A tyrosine, set among arginines on a helix, is the most distinctive residue of this site on the ribonuclease P protein component from a Clostridiales bacterium. Beside it lie a few strands and a pair of lysines. The binder is a helical minibinder of 77 residues. All structures and binding effects described here are computed, and nothing has been measured.

Target sequence: MGGWGRALQRQYRLGPDRQFRYVYRRGCRVSGKDITLLYVRSRQKRVGFSVSKKVGGAVVRNRTKRLLREVFRPRMADLPNGLYVVIARPGLPSQTFLQLSQNVDGLLQKLIRTQSAEPRRDQGSRNP

Starting binder: DEEYEKLMDFIFKSIDILADNFPDFWSEAGHDLAIDFLADIEEDPEELRKSFEKFLKSLFEEMGEDIAKEFLKLLFQ

Predicted structure:
């Protein structure tokens, strides 16, 4: 019964409002179809989801958050450590789960390329 | 460049003032309005300024007069 996992585990949830604002200010930004992803290096691995009011009413925005959590959940283990904010933009609810998954994969690959261009300052991986 | 970074600093000063000094407004409306702006940050300084002005207009439409006056006082002190 492998499909019974929780949506997004509590340990992966981005914390207080100051963490969101920190990521908004300092994060590396990459954009894809109907999504902006922000990332800051950290020993923690946490993701937060923000949904633009232009996406729709409360019901639509809550469904959008659930859909994004579902897409990110199986990918969390393979993501680099860090603080992530995922911003949903208008148009996202029109995507199918498969379309969104493909777009998120492309977005994550774009993030990895961007991180190759930035100085490392975390977990000491560059020192012998 | 320097002009772009100064504008970004001012924008995030505005957001910090809202979140730190008007937490009820921020949690009820302000953060959601900021998400629209934060989702599409312009790379061109002129377009960024226009986008930020649009964000501020949306904020003032949601604020009460007293909150707006105090916010502006803190922003420009």
């Amino acid at each position: 019964m492998g499909g019974w996992g929780r949506a997004l585990q509590r340990q992966y949830r981005l914390g207080p409002d100051r963490q969101f604002r920190y990521v908004y200010r300092r994060g590396c930004r990459v954009s894809g179809k109907d999504i902006t992803l922000l990332y800051v290096r950290s020993r923690q691995k946490r993701v937060g989801f923000s949904v633009s009011k232009k996406v729709g009413g409360a019901v639509v925005r809550n469904r959008t958050k659930r859909l994004l959590r579902e897409v990110f959940r199986p990918r969390m283990a393979d993501l680099p450590n860090g603080l992530y904010v995922v911003i949903a933009r208008p148009g996202l609810p029109s995507q199918t789960f498969l379309q969104l998954s493909q777009n998120v994969d492309g977005l994550l690959q774009k993030l990895i390329r961007t991180q190759s261009a930035e100085p490392r300052r975390d977990q000491g991986s560059r020192n012998p | 460049d320097e002009e772009y970074e100064k504008l970004m600093d001012f924008i995030f000063k505005s957001i910090d003032i809202l979140a730190d000094n008007f937490p009820d407004f921020w949690s009820e409306a302000g953060h959601d309005l900021a998400i629209d702006f934060l989702a599409d940050i312009e790379e061109d300084p002129e377009e960024l300024r226009k986008s930020f002005e649009k964000f501020l207009k949306s904020l003032f439409e949601e604020m009460g007069e007293d909150i707006a006056k105090e916010f502006l006082k803190l922003l420009f002190q």

In the starting model, the binder's first helix lies against the target's Arg21, Tyr24 and Arg25. Its second helix runs from the target's Asp17, past Tyr24, to Ser50 through Lys54, Ile87 and Arg89. Every trial edits the incumbent, the best design so far, and is compared with it.

Problem: What do Asp36Gln and Ala39Glu, both in the binder's second helix, do to the starting design?

Solution: The pair is predicted to be deleterious. Asp36 hydrogen-bonds to the target's Ser52 and Lys53 backbone and rests on Lys54, while Ala39 fits against its Ile87 and Arg89. The variant has no reliable placement. Glutamate may be too large for the alanine's space, but either edit could be responsible.

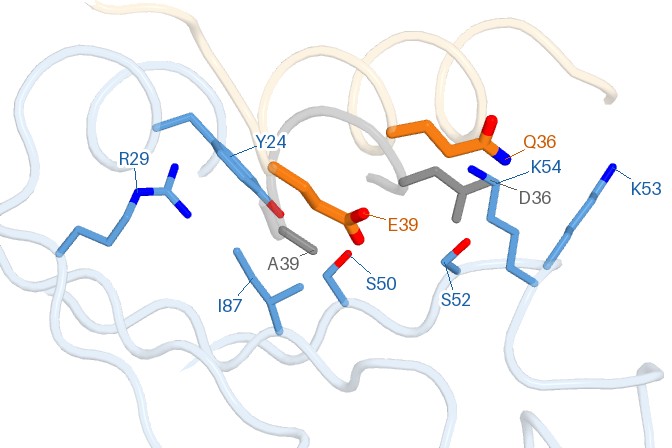
Ala39Glu and Asp36Gln near target Ser52, Lys53, Lys54 and Ile87, with old side chains gray, new ones orange and target residues blue. Dashes in these pictures mark polar contacts in a single prediction; the description keeps to bonds found in a majority of the models.

Problem: How does the binder fare with Glu5Thr in the first helix and Ala29His in the second?

Solution: It scores above the incumbent and replaces it. Position 5 has no steady contact before or after, and His29 only grazes the target's Lys53. Elsewhere, binder Trp26 and His31 gain packing on target Asp17 and Tyr24, respectively. The benefit may be indirect, and neither edit can claim it alone.

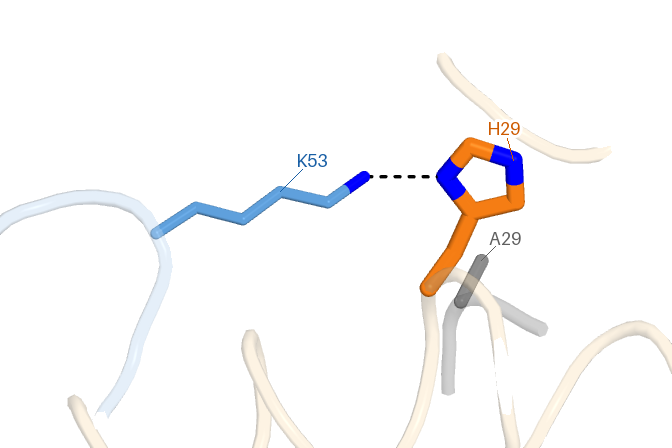
Ala29His beside target Lys53.

Problem: What follows from Glu42Thr in the second helix and Met63Gly in a loop?

Solution: The prediction is deleterious. Neither position holds the target steadily, before or after. Binder Asp40 trades its salt bridge with target Arg89 for one with Lys54, and binder Ile15 leaves target Arg21. Glycine might loosen the binder's fold, but the contacts give no clear cause.

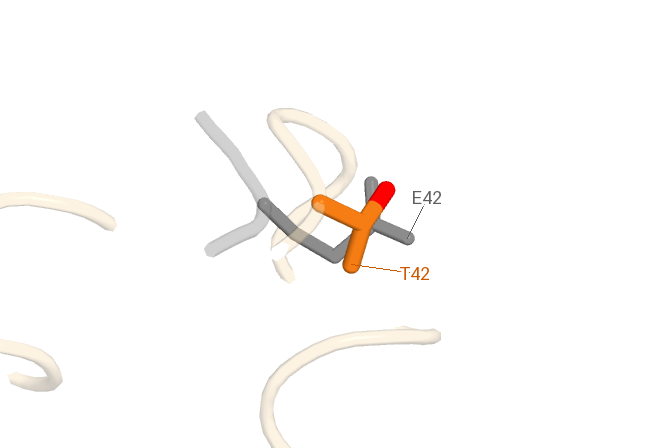
Glu42Thr, with no target residue close enough to draw.

Problem: What happens with Phe12Leu and Ala19Pro in the first helix?

Solution: The variant scores far below the incumbent. Phe12 lies on the target's Tyr24 and Arg25, and Ala19 on its Arg21. After the edits, the model cannot place the binder with confidence. Leucine lacks the flat aromatic face, and proline breaks a helix's backbone hydrogen bonding, so both are plausible causes.

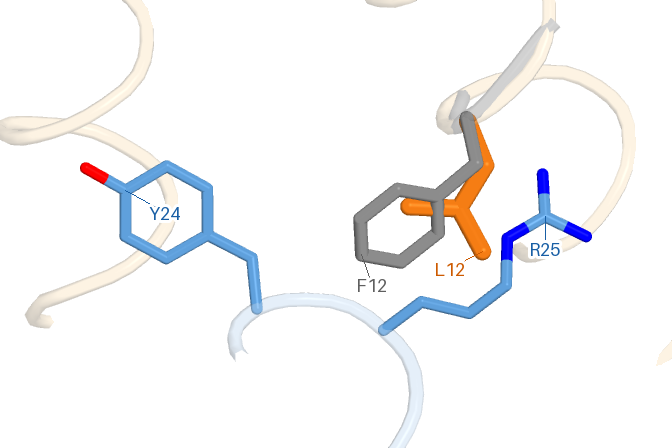
Phe12Leu with target Tyr24 and Arg25, the variant laid onto the earlier pose.

Problem: What is the effect of two tyrosines in the second helix, His31Tyr and Leu38Tyr?

Solution: They are predicted to be strongly deleterious. Binder His31 and Leu38 both pack on the target's Tyr24, and His31 also hydrogen-bonds to it. No dependable pose remains, perhaps because the larger rings crowd that tyrosine.

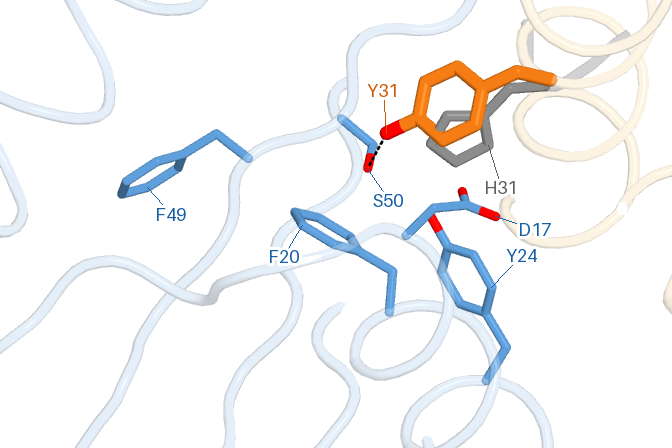
His31Tyr among target Asp17, Phe20, Tyr24, Phe49 and Ser50.

Problem: How do Phe12Lys in the first helix and Glu28Pro in the second turn out?

Solution: This design scores far below the incumbent. Lysine puts a positive charge where Phe12 meets the target's Tyr24 and Arg25. Proline may distort the backbone through which Glu28 hydrogen-bonds to target Lys53. The pose becomes uncertain, and the two effects cannot be separated.

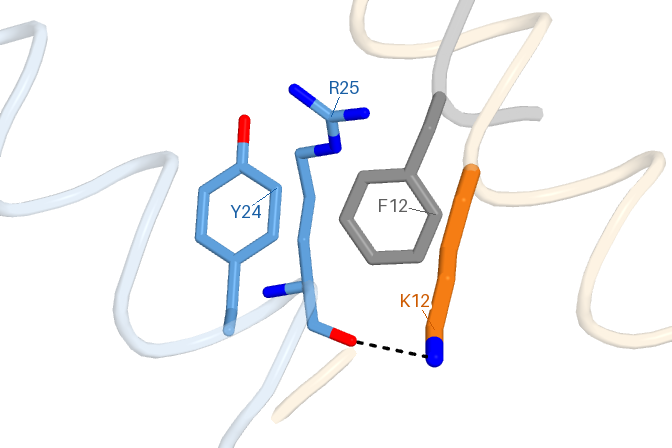
Phe12Lys beside target Tyr24 and Arg25.

Problem: What comes of Phe12Asn and Ile15Leu, a turn apart in the first helix?

Solution: A strongly deleterious effect is predicted. Small, polar asparagine offers little to replace the ring on target Tyr24 and Arg25, and leucine reshapes the side chain that meets target Arg21. The binder finds no convincing position. The lost ring is the more drastic change, though it is not tested alone.

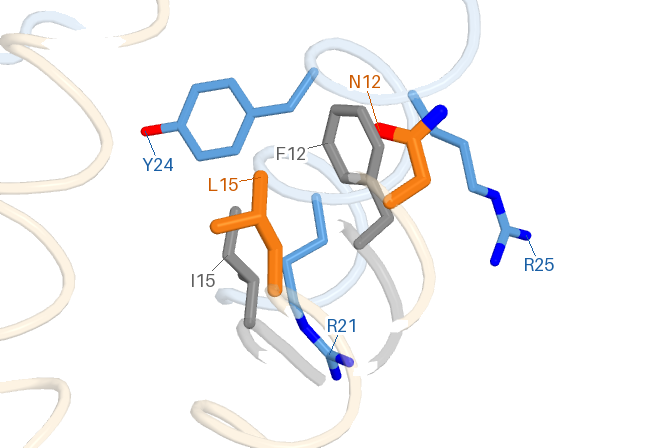
Phe12Asn and Ile15Leu with target Arg21, Tyr24 and Arg25.

Problem: Where do Ile35Met and Leu38Glu, in the second helix, leave the design?

Solution: It scores far below the incumbent. Binder Ile35 packs on the target's Ser50 and Ser52, and binder Leu38 on its Tyr24. The variant's placement is unreliable. Even on a positively charged target, a carboxylate is probably costly in a spot that a hydrocarbon fills, and flexible methionine may add to the cost.

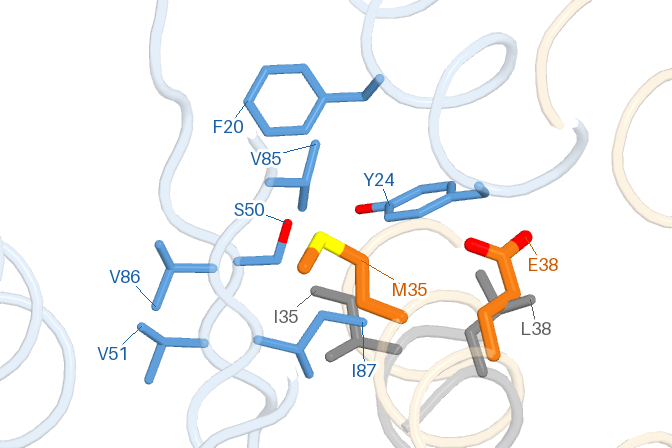
Ile35Met and Leu38Glu near target Tyr24, Ser50, Val51 and Ile87, the variant laid onto the earlier pose.

Problem: What do Phe12Tyr in the first helix and Asp36Asn in the second do?

Solution: Together they are predicted to be deleterious. Tyr12 keeps the packing on target Tyr24 and Arg25 and adds a hydrogen bond to the Tyr24 backbone. Asn36, like the aspartate, hydrogen-bonds to target Ser52 and rests on Lys54. These contacts do not explain the decline, though losing a negative charge beside the target's lysines could.

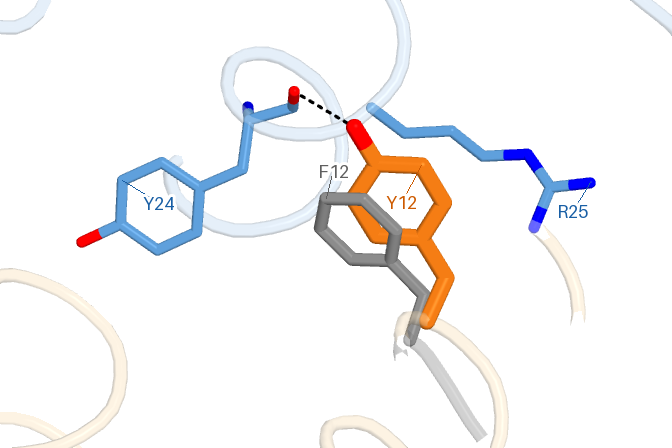
Phe12Tyr against target Tyr24 and Arg25.

Problem: How does Phe12Tyr fare when paired with Ile15Asp, also in the first helix?

Solution: The pair scores far below the incumbent. The packing of Phe12 on target Tyr24 and Arg25, and of Ile15 on Arg21, gives way to an uncertain pose. Since Tyr12 keeps its place in the previous trial, suspicion falls on Asp15. This position seems to need nonpolar bulk more than a charge opposite to the arginine's.

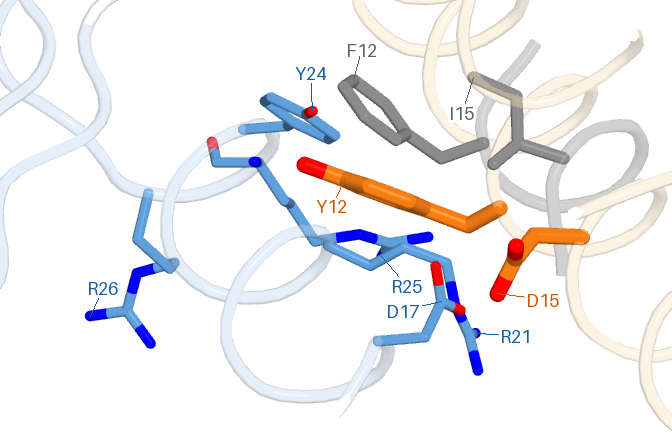
Phe12Tyr and Ile15Asp near target Arg21, Tyr24 and Arg25, the variant laid onto the earlier pose.

Problem: What is the result of Leu38Ile and Glu42Thr in the second helix?

Solution: The combination is predicted to be beneficial and becomes the incumbent. Binder Ile38 keeps the leucine's packing on target Tyr24, reaches Ile87 and makes a backbone hydrogen bond to Arg29. Position 42 still lacks a steady contact, and binder Ile15 slips off target Arg21. Isoleucine's branching may fit better between the target's helix and strands, although the edits are not isolated.

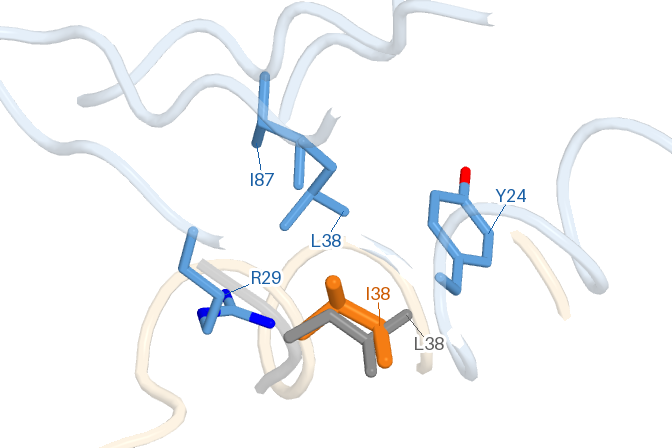
Leu38Ile among the target's Tyr24, Arg29, Leu38 and Ile87.

Problem: What happens when the first helix takes Asp9Glu and Ala19Phe?

Solution: The design scores far below the incumbent. Asp9 forms a salt bridge with target Arg25, which the longer Glu9 fails to keep. Phe19 touches target Asp17 as well as the alanine's partner, Arg21, but binder Trp26 loses its packing on that arginine. The bulky ring may displace its neighbour, so added contact need not help.

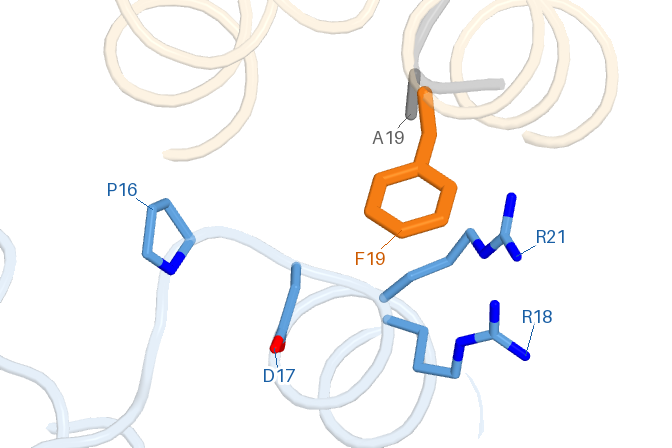
Ala19Phe near target Asp17, Arg18 and Arg21, the old binder laid onto the new pose.

Problem: How do Trp26Tyr in the second helix and Asp44Arg in the following loop perform?

Solution: They score above the incumbent, and both are carried forward. Tyr26 still packs on target Asp17 but gives up the tryptophan's hydrogen bond to it and its contact with Arg21. Position 44 has no steady contact in either form. Elsewhere, binder Ile15 returns to target Arg21, binder Ile35 gains target Tyr24, and binder Tyr4 hydrogen-bonds to target Arg29, which binder Ile38 and Ile41 release. The smaller ring may let the helices settle differently, but the credit belongs to the pair.

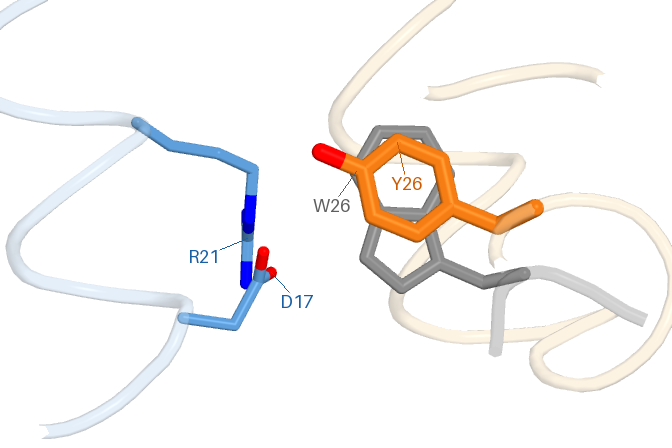
Trp26Tyr with target Asp17 and Arg21.

Problem: What do Phe12Ala in the first helix and Ile38Leu in the second bring?

Solution: They are predicted to be strongly deleterious. Ala12 touches target Arg25 but no longer Tyr24. The restored leucine keeps target Tyr24 and loses the target's Leu38 and Ile87, which the isoleucine reaches in the incumbent. Earlier incumbents accommodate this leucine, so the missing ring probably accounts for more of the damage.

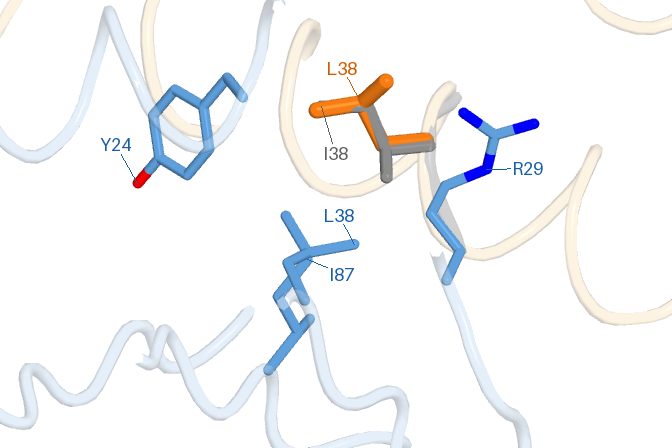
Ile38Leu among the target's Tyr24, Arg29, Leu38 and Ile87.

Problem: What is the effect of Glu28Arg and Ile41Val in the second helix?

Solution: The pair is predicted to be about neutral, and the incumbent stays. Position 28 bonds to target Lys53 through its backbone, which likely explains why the charge reversal is tolerated. Valine, like isoleucine, only brushes target Arg29. Binder Asp20 loses its salt bridge to target Arg21 without an evident penalty.

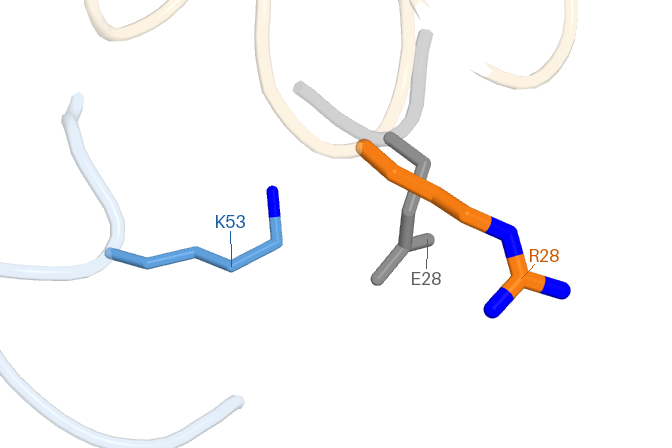
Glu28Arg beside target Lys53.

Problem: How does the design respond to Tyr26Trp and Thr42Asp in the second helix?

Solution: It scores below the incumbent. Trp26 recovers its hydrogen bond to target Asp17 and its packing on Arg21. However, Thr42 in this incumbent hydrogen-bonds to target Arg29 and nestles against Val30, Ser31 and Thr36, whereas Asp42 holds none of them. Binder Asp36 and Glu43 also lose salt bridges to target Arg89. The weaker hold at this end of the helix may explain the result.

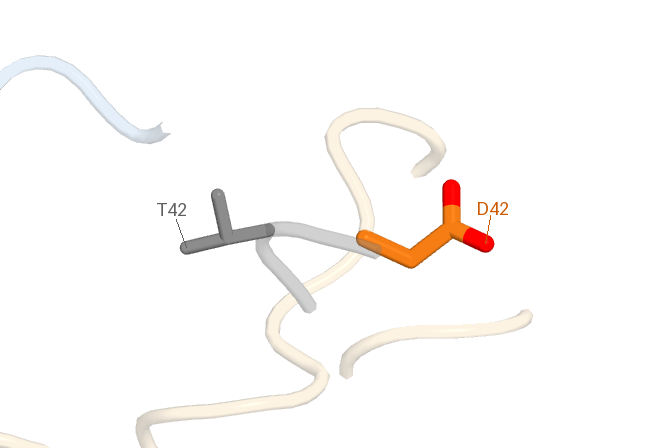
Thr42Asp, the old binder laid onto the new pose, with no target residue close enough to draw.

Problem: What follows from Glu28Ala and His31Asn in the second helix?

Solution: The predicted effect is roughly neutral, so neither is kept. Ala28 preserves the backbone bond to target Lys53. Asn31 only skims target Asp17 and Tyr24, giving up the histidine's hydrogen bond and packing on the tyrosine, and binder Ala19 and Asp20 leave target Arg21. These contacts appear dispensable here.

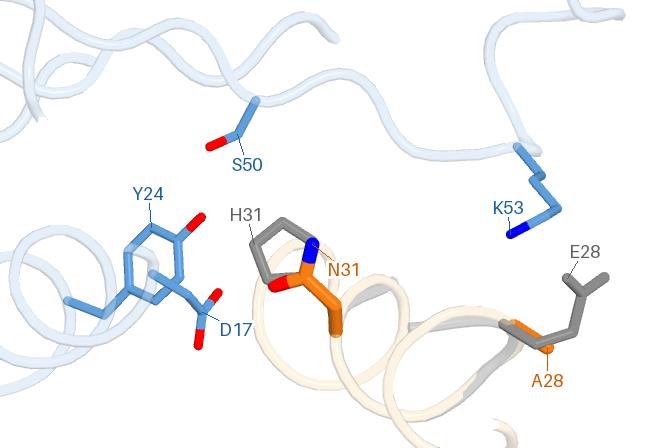
His31Asn and Glu28Ala with target Asp17, Tyr24, Ser50 and Lys53.

Problem: What do Ala19Pro in the first helix and Asp40Gln in the second do?

Solution: The variant scores far below the incumbent. Ala19 rests on target Arg21 and Asp40 forms a salt bridge with target Arg89, but the edited binder has no trustworthy pose. Both variants carrying Pro19 end this way, which suggests a disrupted helix, though the lost charge may contribute.

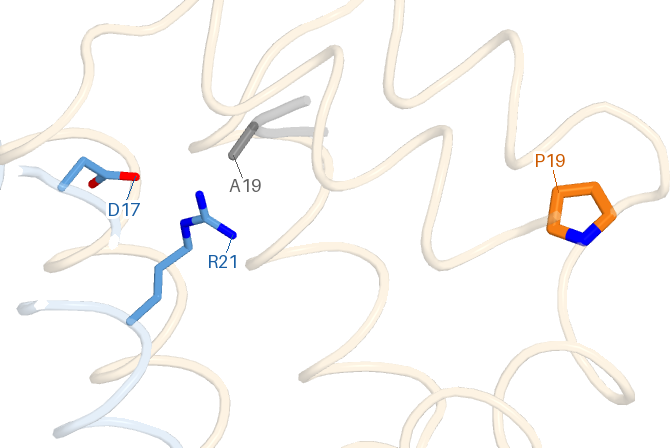
Ala19Pro near target Asp17 and Arg21, the variant laid onto the earlier pose.

Problem: How do Asp16Gln in the first helix and Ile35Gln in the second fare?

Solution: They are predicted to be strongly deleterious. At position 16, a salt bridge to target Arg21 becomes a neutral hydrogen bond. Gln35 hydrogen-bonds to target Ser50 and still touches Ser52 and Ile87, but loses the isoleucine's packing on Tyr24 and Val51. Binder Asp20 and Asp32 also lose salt bridges to target Arg21 and Lys53, respectively. Hydrogen bonds seem a poor exchange for charge pairing and nonpolar fit.

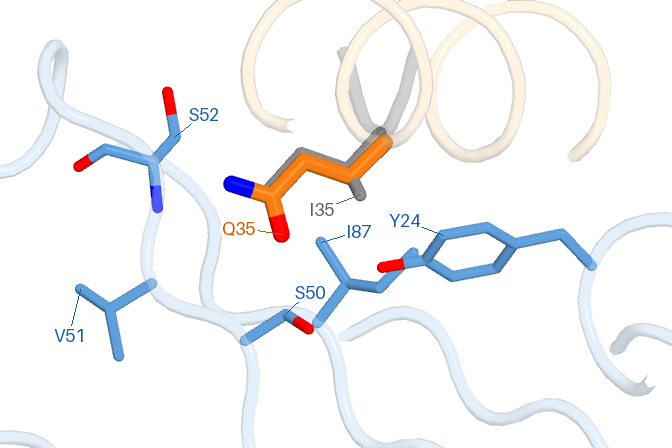
Ile35Gln among target Tyr24, Ser50, Val51, Ser52 and Ile87.

The best design overall is the incumbent from the Trp26Tyr and Asp44Arg trial, which also carries Glu5Thr, Ala29His, Leu38Ile and Glu42Thr. It scores far above the start, and its interface is predicted with confidence.

Final binder: DEEYTKLMDFIFKSIDILADNFPDFYSEHGHDLAIDFIADITERPEELRKSFEKFLKSLFEEMGEDIAKEFLKLLFQ

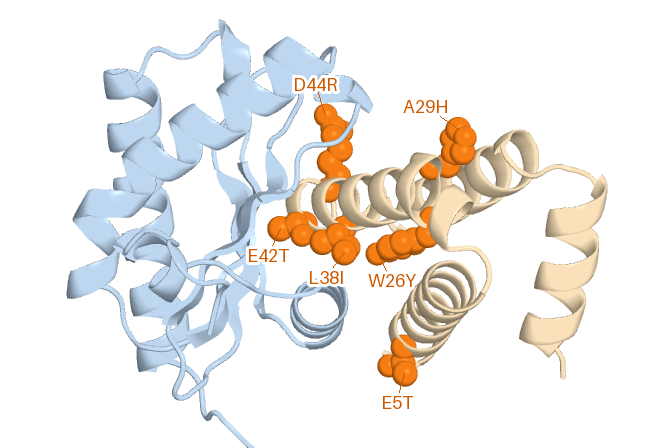
The final complex, with the target pale blue, the binder pale orange and side chains that differ from the start as orange spheres.

Because the edits come in pairs, the lessons for single positions are inferences. The predictions favor a nonpolar core around the target's Tyr24: an aromatic ring at binder position 12, with phenylalanine best supported, and isoleucines at 35 and 38 that also reach target Ile87. Against target Arg21 they favor nonpolar Ile15 and small Ala19. The best design also sets Tyr26 on target Asp17 and Thr42 against the strand bearing target Arg29.

Around that core, the predictions favor acidic side chains facing the target's positive charges: Asp9 for Arg25, Asp16 for Arg21, Asp32 for Lys53, Asp36 for Lys54 and Arg89, and Asp40 and Glu43 for Arg89. Binder positions 28, 31 and 41 tolerate some modest or outward-facing changes. The predictions disfavor proline in the contacting helices, loss of the ring at 12, charged or polar replacements at 15, 35 and 38, and added bulk at 19, 31, 38 or 39.